Designing an antibody Fv against a bacterial thioredoxin-like protein

The target is a bacterial thioredoxin-like fold domain-containing protein, and the sequence used here may be just one domain of it. The site of interest spans several strands, the neighbouring loops and part of a helix.

Target sequence: MIEVKVLGVGCANCKTTQDLIEKVCDDNDIAINLEKIEDQVKIMEYGIMSTPGVIVDGKIAHAGGIPENNHIIVV

Starting antibody Fv: VH: EVQLLESGGGVVQPGGSLRLSCAASGFTVGDFDLNWVRQAPGRGLEWVSAISSVGGTTYYADSVKGRFTISRDNSKNTLYLQMNSLRAEDTAVYYCAKDVLVITKQGYKFTIYYWGQGTLVTVSS VL: DIVMTQSPLSLPVTPGEPASISCRSSQSLVNSNGLTFLDWYLQKPGQSPQLLIYLASHRDSGVPDRFSGSGSGTDFTLKISRVEAEDVGVYYCMQNLQIPHTFGQGTRLEIK

Computed backbone of the complex, before any changes:
């Protein structure tokens, strides 16, 4: 199971990003463990410069705005 | 939209130095793994260097290790390649490239996906 | 370092005919999760490389279905079922299982 973290402080784009990731993974039958990180201190510890951030197993997969096609490929 | 634009190429004598720049738009340079890949005229592709988003760890091909330094400036949203002690065999088009995440049921990987247009470096006496 | 070997290096093809490009790695490209770390790139004349196939067999968005990738372990094949004029360029396989990432020598596909 892939660990996914969505980072951001209560923003509409953060919610949309979470929903998008959950839907795309569900549509492709990909099991993920998604955690929403809203604690500003924890967000800073990941070293992210822009939110919403998407972290997969500790590595930044996306940062800044809602992910577009070709920023993350799901198969 | 993700865009990458290389600059700073030119003609330099052996033993000289040159700094390449890669101006990024559509993403923040410090948030992603970034690569330099080069292609000698009429030749194949060679991965040269990468900088990791996590911890800023740098990686180099053996052919450039000790001579090239990859770095980034988040305030200018720009990736750099400092090239020192240049040799004739460093003559190439240098590409800046960005990874994307690929997620599958079995796991994930990163794949080089976005490429700039390249900047030519010519090392000749 | 993982050595990537392509064949043929030059591939003249009649339009409408199939083409097949072989890529071999010096060690397995399969990781502990069973993923195959083999990508194919196409560099059209005068252009930057573009991703064609990832994970040995998955086409990138917008890549025509006449392109197919196969193989696992150390032996990989890119096939084009019916070559078109727009397919001209140099095809590279690349491994990204280990640093340094390494490319095959390239296969130049030309219309004869």
């Amino acid at each position: 199971m892939i660990e996914v973290k969505v980072l951001g402080v209560g923003c509409a784009n953060c919610k949309t990003t979470q929903d998008l990731i959950e839907k795309v993974c569900d549509d492709n039958d990909i099991a993920i463990n998604l955690e929403k990180i809203e604690d500003q201190v924890k967000i800073m510890e990941y070293g992210i410069m822009s939110t919403p951030g998407v972290i997969v197993d500790g590595k930044i997969a996306h940062a800044g705005g809602i992910p577009e096609n070709n920023h993350i490929i799901v198969v | 939209e993700v865009q990458l634009l290389e600059s700073g190429g030119g003609v330099v004598q052996p033993g000289g130095s040159l700094r390449l720049s890669c101006a990024a738009s559509g993403f923040t340079v410090g948030d992603f793994d970034l690569n330099w890949v080069r292609q000698a005229p009429g030749r194949g592709l060679e991965w040269v260097s990468a900088i990791s988003s996590v911890g800023g760890t740098t990686y180099y091909a053996d052919s450039v290790k000790g001579r090239f330094t990859i770095s980034r400036d988040n305030s200018k949203n720009t990736l750099y390649l400092q090239m020192n002690s240049l040799r004739a065999e460093d003559t190439a088009v240098y590409y800046c490239a960005k990874d994307v995440l690929v997620i599958t049921k079995q796991g994930y990987k990163f794949t080089i996906y976005y490429w700039g247009q390249g900047t030519l470096v010519t090392v000749s006496s | 370092d993982i050595v990537m070997t392509q064949s043929p290096l030059s591939l003249p093809v009649t339009p409408g005919e199939p083409a097949s490009i072989s890529c071999r790695s010096s060690q397995s490209l399969v990781n502990s999760n069973g993923l195959t770390f083999l990508d194919w790139y196409l560099q059209k004349p005068g252009q930057s490389p573009q991703l064609l196939i990832y994970l040995a067999s998955h086409r990138d968005s917008g890549v025509p279905d006449r392109f197919s990738g196969s193989g696992s372990g150390t032996d990989f094949t890119l096939k084009i079922s019916r070559v078109e004029a727009e397919d001209v360029g140099v095809y590279y396989c690349m491994q990204n299982l280990q640093i340094p990432h390494t490319f095959g020598q390239g296969t130049r596909l030309e219309i004869k």

Residues are numbered sequentially along each chain. H: marks the binder's heavy chain and L: its light chain, while residues without a prefix belong to the target. All structures and effects on binding are computed judgements of a modelled interface, not measurements. Each design adds substitutions to the current lead, the best design so far. The first lead is the starting Fv, which cannot be placed on the target with confidence.

Q: What does H:D33T/H:L101D/L:S61E do?

A: It is predicted to impair binding. An acid leaves CDR-H1, while CDR-H3 and CDR-L2 each gain one. Neither this design nor the lead has a reliable pose, so contacts cannot explain the drop.

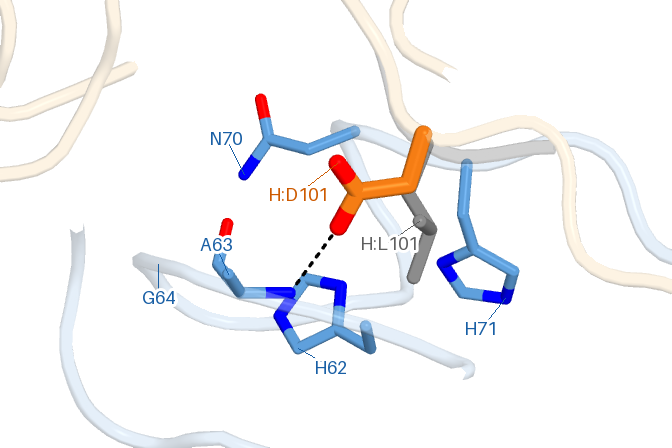
H:L101D near target H62, A63, N70 and H71, with the old binder laid onto the new pose, the old side chain gray, the new one orange and target residues blue. Only one of the repeated predictions is pictured each time, with dashes for its possible hydrogen bonds; the discussion ignores those that don't recur across predictions.

Q: How does H:T104S/H:G107E/H:F110V fare?

A: It ranks lower than the lead. Within CDR-H3, two side chains shrink and a flexible glycine becomes an acid, but the pose is too uncertain to show which matters.

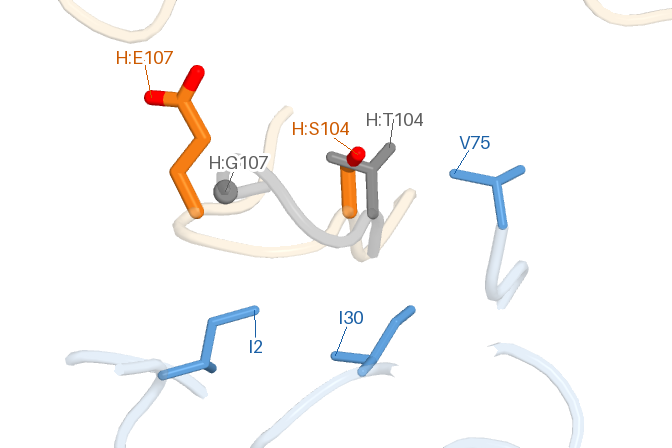
H:T104S/H:G107E with target I2, I30 and V75.

Q: What about H:D31W/H:V54Y/H:V100Q/H:I103V?

A: Computed binding goes down. The design puts large aromatics in CDR-H1 and CDR-H2, and a polar amide and a shorter branched side chain in CDR-H3, without settling into a dependable pose.

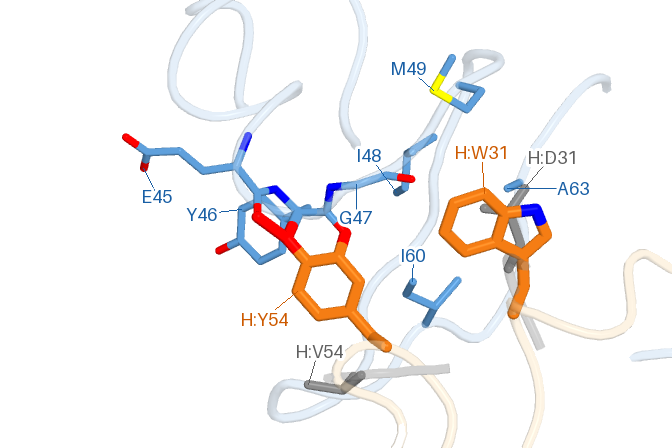
H:D31W/H:V54Y with target Y46, I48, M49, I60 and A63.

Q: Does H:F32P/H:D33E/H:S53N change the ranking?

A: It is predicted to be neutral, and the starting Fv remains the lead. CDR-H1 takes a rigid proline and a longer acid, and CDR-H2 an amide. Placement stays uncertain.

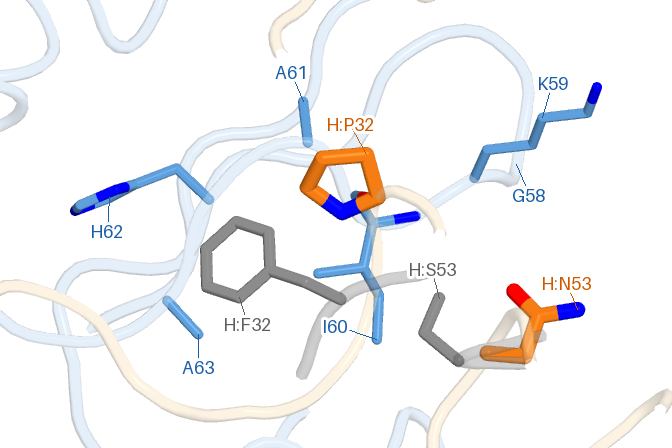
H:F32P/H:S53N beside the target stretch from G58 to A63.

Q: What happens with H:V100I/H:L101M/H:I103E?

A: The set is predicted to weaken binding. Two CDR-H3 positions stay hydrophobic while H:103 becomes charged, and there are no trustworthy contacts to interpret.

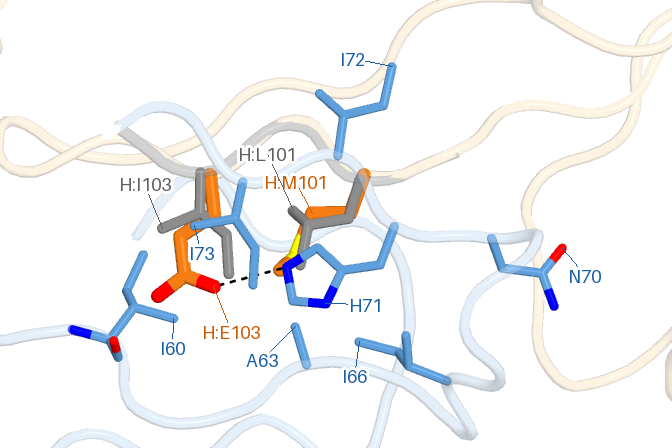
H:L101M/H:I103E near target I60, A63, H71, I72 and I73, with the old binder laid onto the new pose.

Q: Where does H:V54I/H:L101Y/H:Y113E/H:Y114L rank?

A: It ranks lower. CDR-H2 gains a little bulk, and CDR-H3 gains a tyrosine near its beginning while losing those at its end. The pose is unresolved, leaving the cause open.

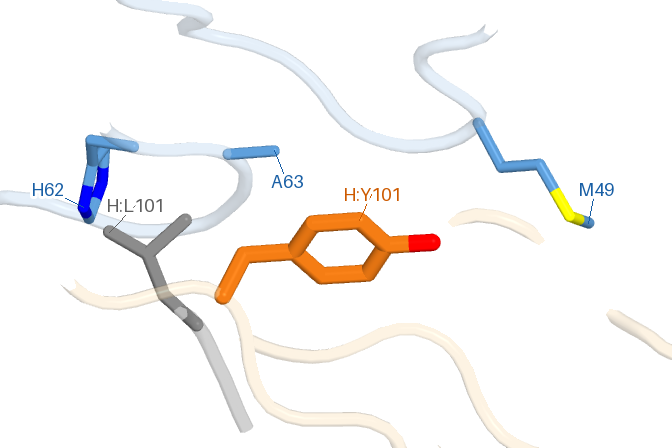
H:L101Y near target M49, H62 and A63, with the old binder laid onto the new pose.

Q: What is the effect of H:S53N/H:T104S/L:H101Y?

A: Computed binding is about the same, so the lead stays. These substitutions in CDR-H2, CDR-H3 and CDR-L3 all preserve the ability to hydrogen-bond, but no definite partners emerge.

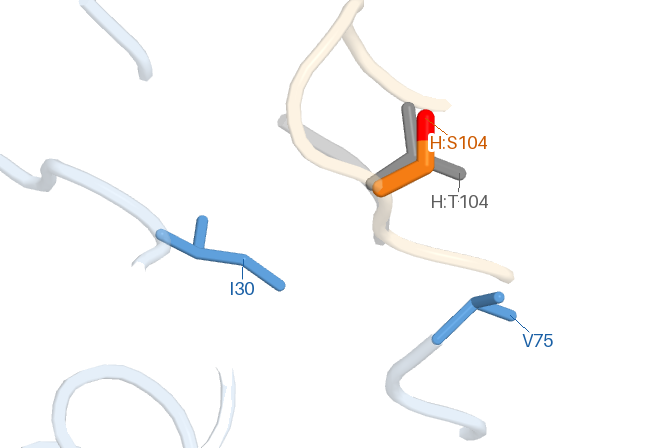
H:T104S with target I30 and V75.

Q: How does H:D33N/L:Y54R/L:S61G compare?

A: It is predicted to be deleterious. Removing a CDR-H1 acid and replacing a framework tyrosine with arginine make the binder more positive, while glycine can loosen CDR-L2. Without a credible pose, none can be singled out.

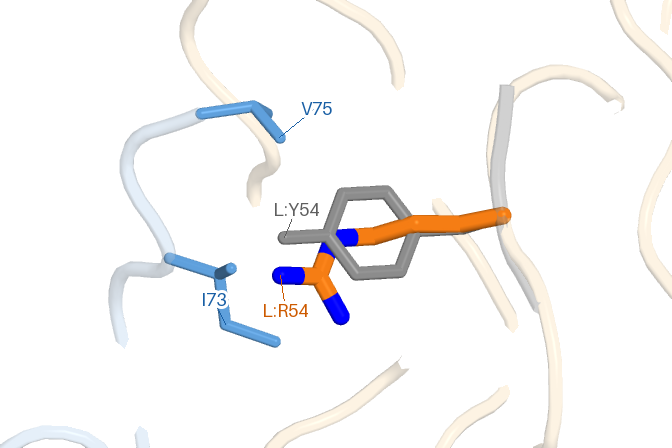
L:Y54R with target I73 and V75.

Q: What comes of H:V100I/H:I103V/H:Y113F/L:Y54S?

A: Computed binding goes down, and the starting Fv is still the lead. Conservative CDR-H3 changes accompany the loss of a light-chain aromatic ring, again with no dependable contacts to explain the result.

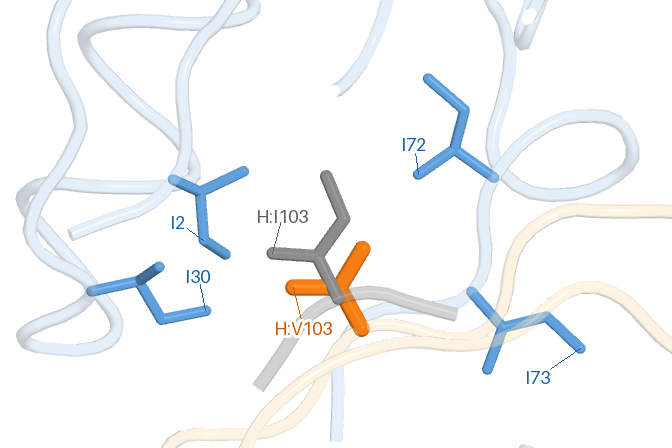
H:I103V with target I2, I30, I72 and I73.

Q: What does H:T28S/H:S53N/H:I103L do?

A: It is predicted to improve binding and becomes the current lead. A confident pose appears where there was none. In CDR-H3, H:L103 rests against I2 and V74 while its backbone hydrogen-bonds to the backbones of I73 and V75, much as neighbouring strands pair in a sheet. In CDR-H1, H:S28 hydrogen-bonds to S50. In CDR-H2, H:N53 lies against I60 and hydrogen-bonds to its backbone.

Leucine branches farther from the backbone than isoleucine, which may suit this hydrophobic patch. The credit cannot be divided, though H:S53N also occurs in both earlier neutral designs and so does not guarantee a gain.

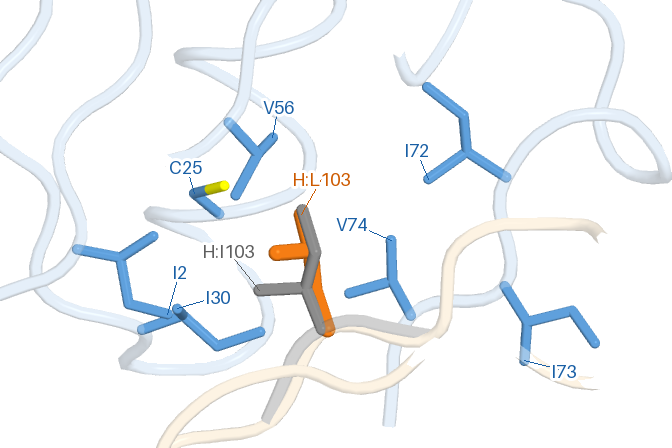
H:I103L among target I2, C25, I30, V56, I73 and V74.

Q: How does H:V102L/H:Y108N/L:D60A fare?

A: It ranks lower than the new lead, and the pose becomes uncertain. In the lead, H:V102 sits against I73, L:D60 grazes that same residue, and H:Y108 contacts V56 and D57, with a hydrogen bond to the latter. Asparagine may be too short to replace that tyrosine, although the other substitutions could also contribute.

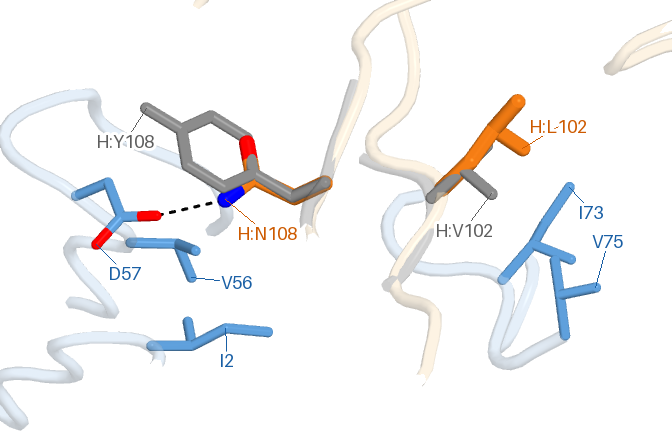
H:V102L/H:Y108N with target I2, V56, D57, I73 and V75.

Q: What about H:D31S/H:D99L/H:L103K?

A: It is predicted to weaken binding greatly, and no reliable pose remains. The lead's H:D31 touches M49 and A63 and hydrogen-bonds to S50 and the M49 backbone, whereas H:D99 only brushes K59. Lysine at H:103 brings a charge to where leucine meets the nonpolar I2 and V74. Burying an unpaired charge is costly, making this a plausible but unisolated cause.

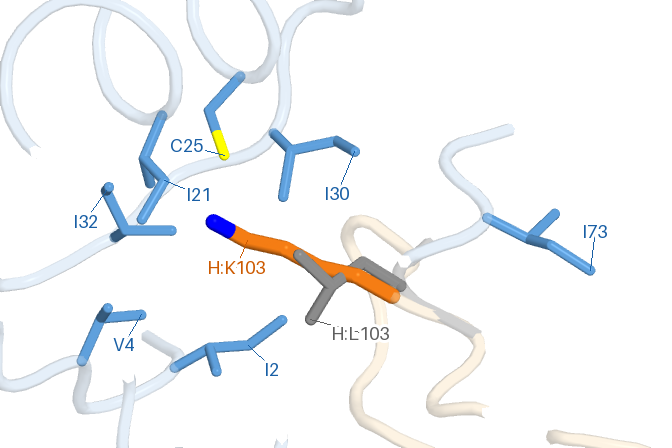
H:L103K near target I2, V4, C25, I30 and I73, with the variant laid onto the earlier design's pose.

Q: What happens with H:F32L/H:L101W/H:G107V?

A: Computed binding falls sharply, and placement is again doubtful. In the lead, H:F32 leans on H62 and A63, and H:G107 just reaches I2. H:L101 nestles against V56, A61 and I72 while pairing its backbone with that of I73. Tryptophan may be too bulky to preserve this arrangement, or valine may restrict a loop shape that glycine allows.

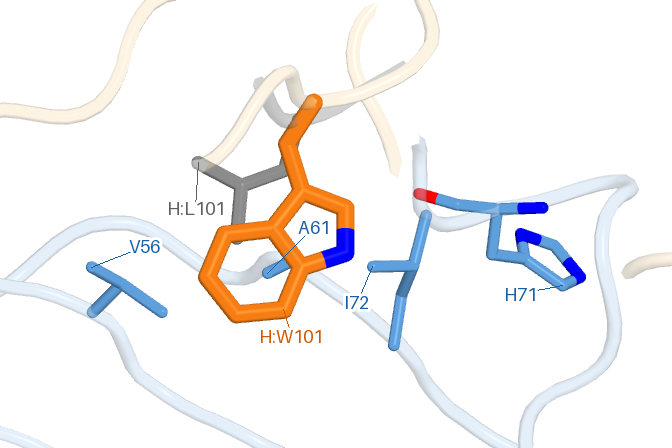
H:L101W with target V56, A61, H71 and I72.

Q: Where does H:V100A/H:L101F/H:Y114F/L:Y54F rank?

A: It ranks far higher, and all four substitutions enter the current lead. H:F101 keeps leucine's contacts with V56 and A61, gives up I72, and extends the backbone pairing to H71 as well as I73. Next door, H:V100 presses against H71 and I73 in the old lead, whereas alanine only skims them and N70. A smaller neighbour and a flat ring may together let CDR-H3 lie better along the target strand.

H:F114 trades tyrosine's hydrogen bonds to N70 for packing against N70 and H71, and L:F54 retains the old ring's contacts with I73 and V75. Elsewhere, H:Y108 shifts from V56 to K59, and H:D33 loses its packing and salt bridge with K59. The gain belongs to the whole set, and it comes despite those lost polar contacts.

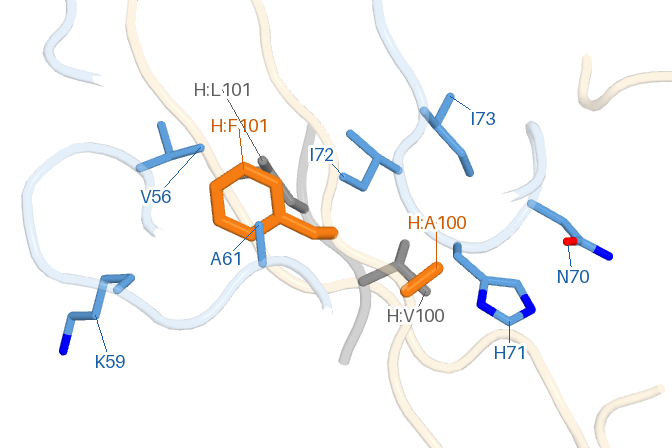
H:V100A/H:L101F with target V56, K59, A61 and N70 through I73.

Q: What is the effect of H:S28T/H:D31N/H:F101V?

A: It is predicted to impair binding, so the lead stays. H:T28 loses serine's hydrogen bond to S50 and only grazes M49 and S50. H:N31 keeps A63 and meets I60, but gives up aspartate's packing with I48 and M49 and its hydrogen bonds to M49 and S50.

H:V101 preserves the backbone pairing and the V56 and A61 contacts, and adds I72. H:F32 gains A61, and the H:D33 salt bridge to K59 returns as H:Y108 leaves that lysine. The looser hold on the M49 loop may explain the decline, though valine also offers less nonpolar surface than phenylalanine.

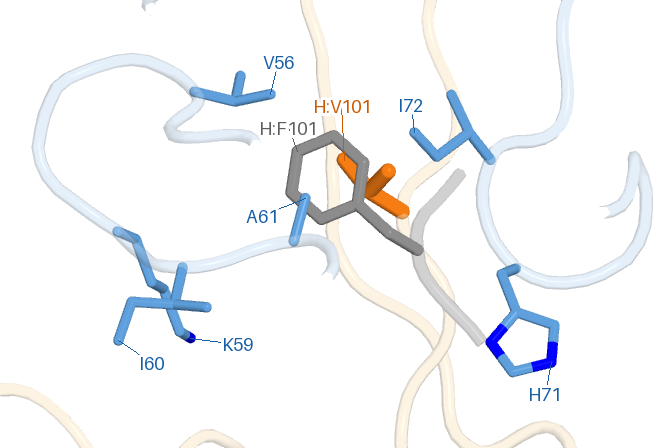
H:F101V with target V56, K59, I60, A61, H71 and I72.

Q: How does H:D31N/H:A100V/H:T104S compare?

A: It is predicted to be strongly deleterious, and the pose is no longer dependable. The design alters the aspartate bonded to M49 and S50, restores bulk where H:A100 lightly meets N70, H71 and I73, and removes a methyl group from H:T104, which rests on V75. Valine at H:100 is compatible with a confident pose beside H:L101, so any crowding may depend on newer neighbours such as H:F101.

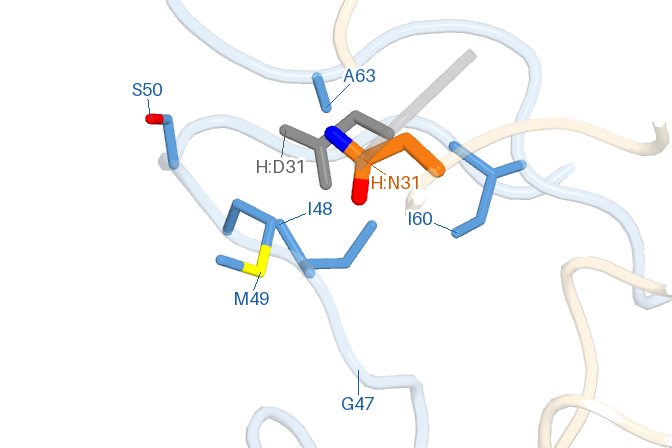
H:D31N with target G47 through S50, I60 and A63.

Q: What comes of H:D31N/H:F32L/H:V102I?

A: Computed binding goes up, and this design becomes the current lead. H:N31 keeps aspartate's packing with I48, M49 and A63 and its bond to the M49 backbone, while exchanging the S50 bonds for one to the G47 backbone. H:L32 retains H62 but releases A63. H:S28 leaves S50 to contact A63 and pair with its backbone, perhaps using room freed by the smaller leucine. H:I102 only brushes I73 and V75, where valine sits firmly against I73, and H:F101 gains I72.

Both H:D31N and H:F32L also occur in lower-ranked designs. Either their effects depend on their neighbours, or the accompanying substitutions drive those losses.

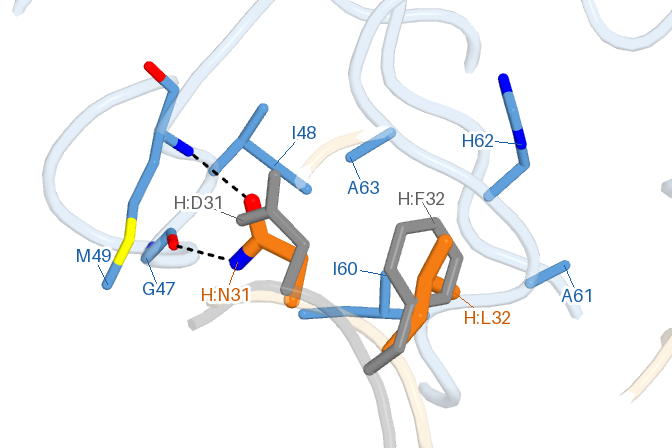
H:D31N/H:F32L with target G47, I48, M49, H62 and A63.

This lead is the best design overall and ranks far above the start. It carries H:T28S/H:D31N/H:F32L/H:S53N/H:V100A/H:L101F/H:V102I/H:I103L/H:Y114F/L:Y54F.

Final sequence: VH: EVQLLESGGGVVQPGGSLRLSCAASGFSVGNLDLNWVRQAPGRGLEWVSAISNVGGTTYYADSVKGRFTISRDNSKNTLYLQMNSLRAEDTAVYYCAKDAFILTKQGYKFTIYFWGQGTLVTVSS VL: DIVMTQSPLSLPVTPGEPASISCRSSQSLVNSNGLTFLDWYLQKPGQSPQLLIFLASHRDSGVPDRFSGSGSGTDFTLKISRVEAEDVGVYYCMQNLQIPHTFGQGTRLEIK

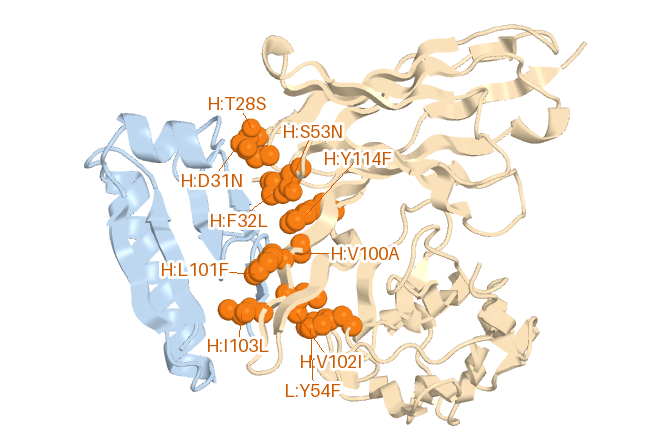
The whole final complex, with the target pale blue, the binder pale orange and side chains that differ from the start as orange spheres.

Against this target, the predictions favor a CDR-H3 that pairs its backbone with H71, I73 and V75 through H:101 and H:103, with hydrophobic side chains at both positions. Phenylalanine at H:101 covers V56, A61 and I72, leucine at H:103 meets I2 and V56, and a small alanine at H:100 accompanies them in the highest-ranked designs. Around this core, H:T104 contacts V75, and aromatic rings supply much of the remaining packing: H:Y108 and H:F110 against K59, H:Y113 against N70 and I73, H:F114 against N70 and H71, and L:F54 against I73 and V75.

In CDR-H1, the predictions favor a small serine at H:28 that can pair with A63, an asparagine or aspartate at H:31 that hydrogen-bonds to the backbone around M49, and a hydrophobic residue at H:32 against H62. The H:D33 salt bridge to K59 appears dispensable.

The predictions disfavor designs that put a charge at H:101 or H:103, enlarge H:101 to tryptophan, or remove the ring at H:108 or L:54. Because every substitution is tested alongside others, these preferences are inferences from combinations.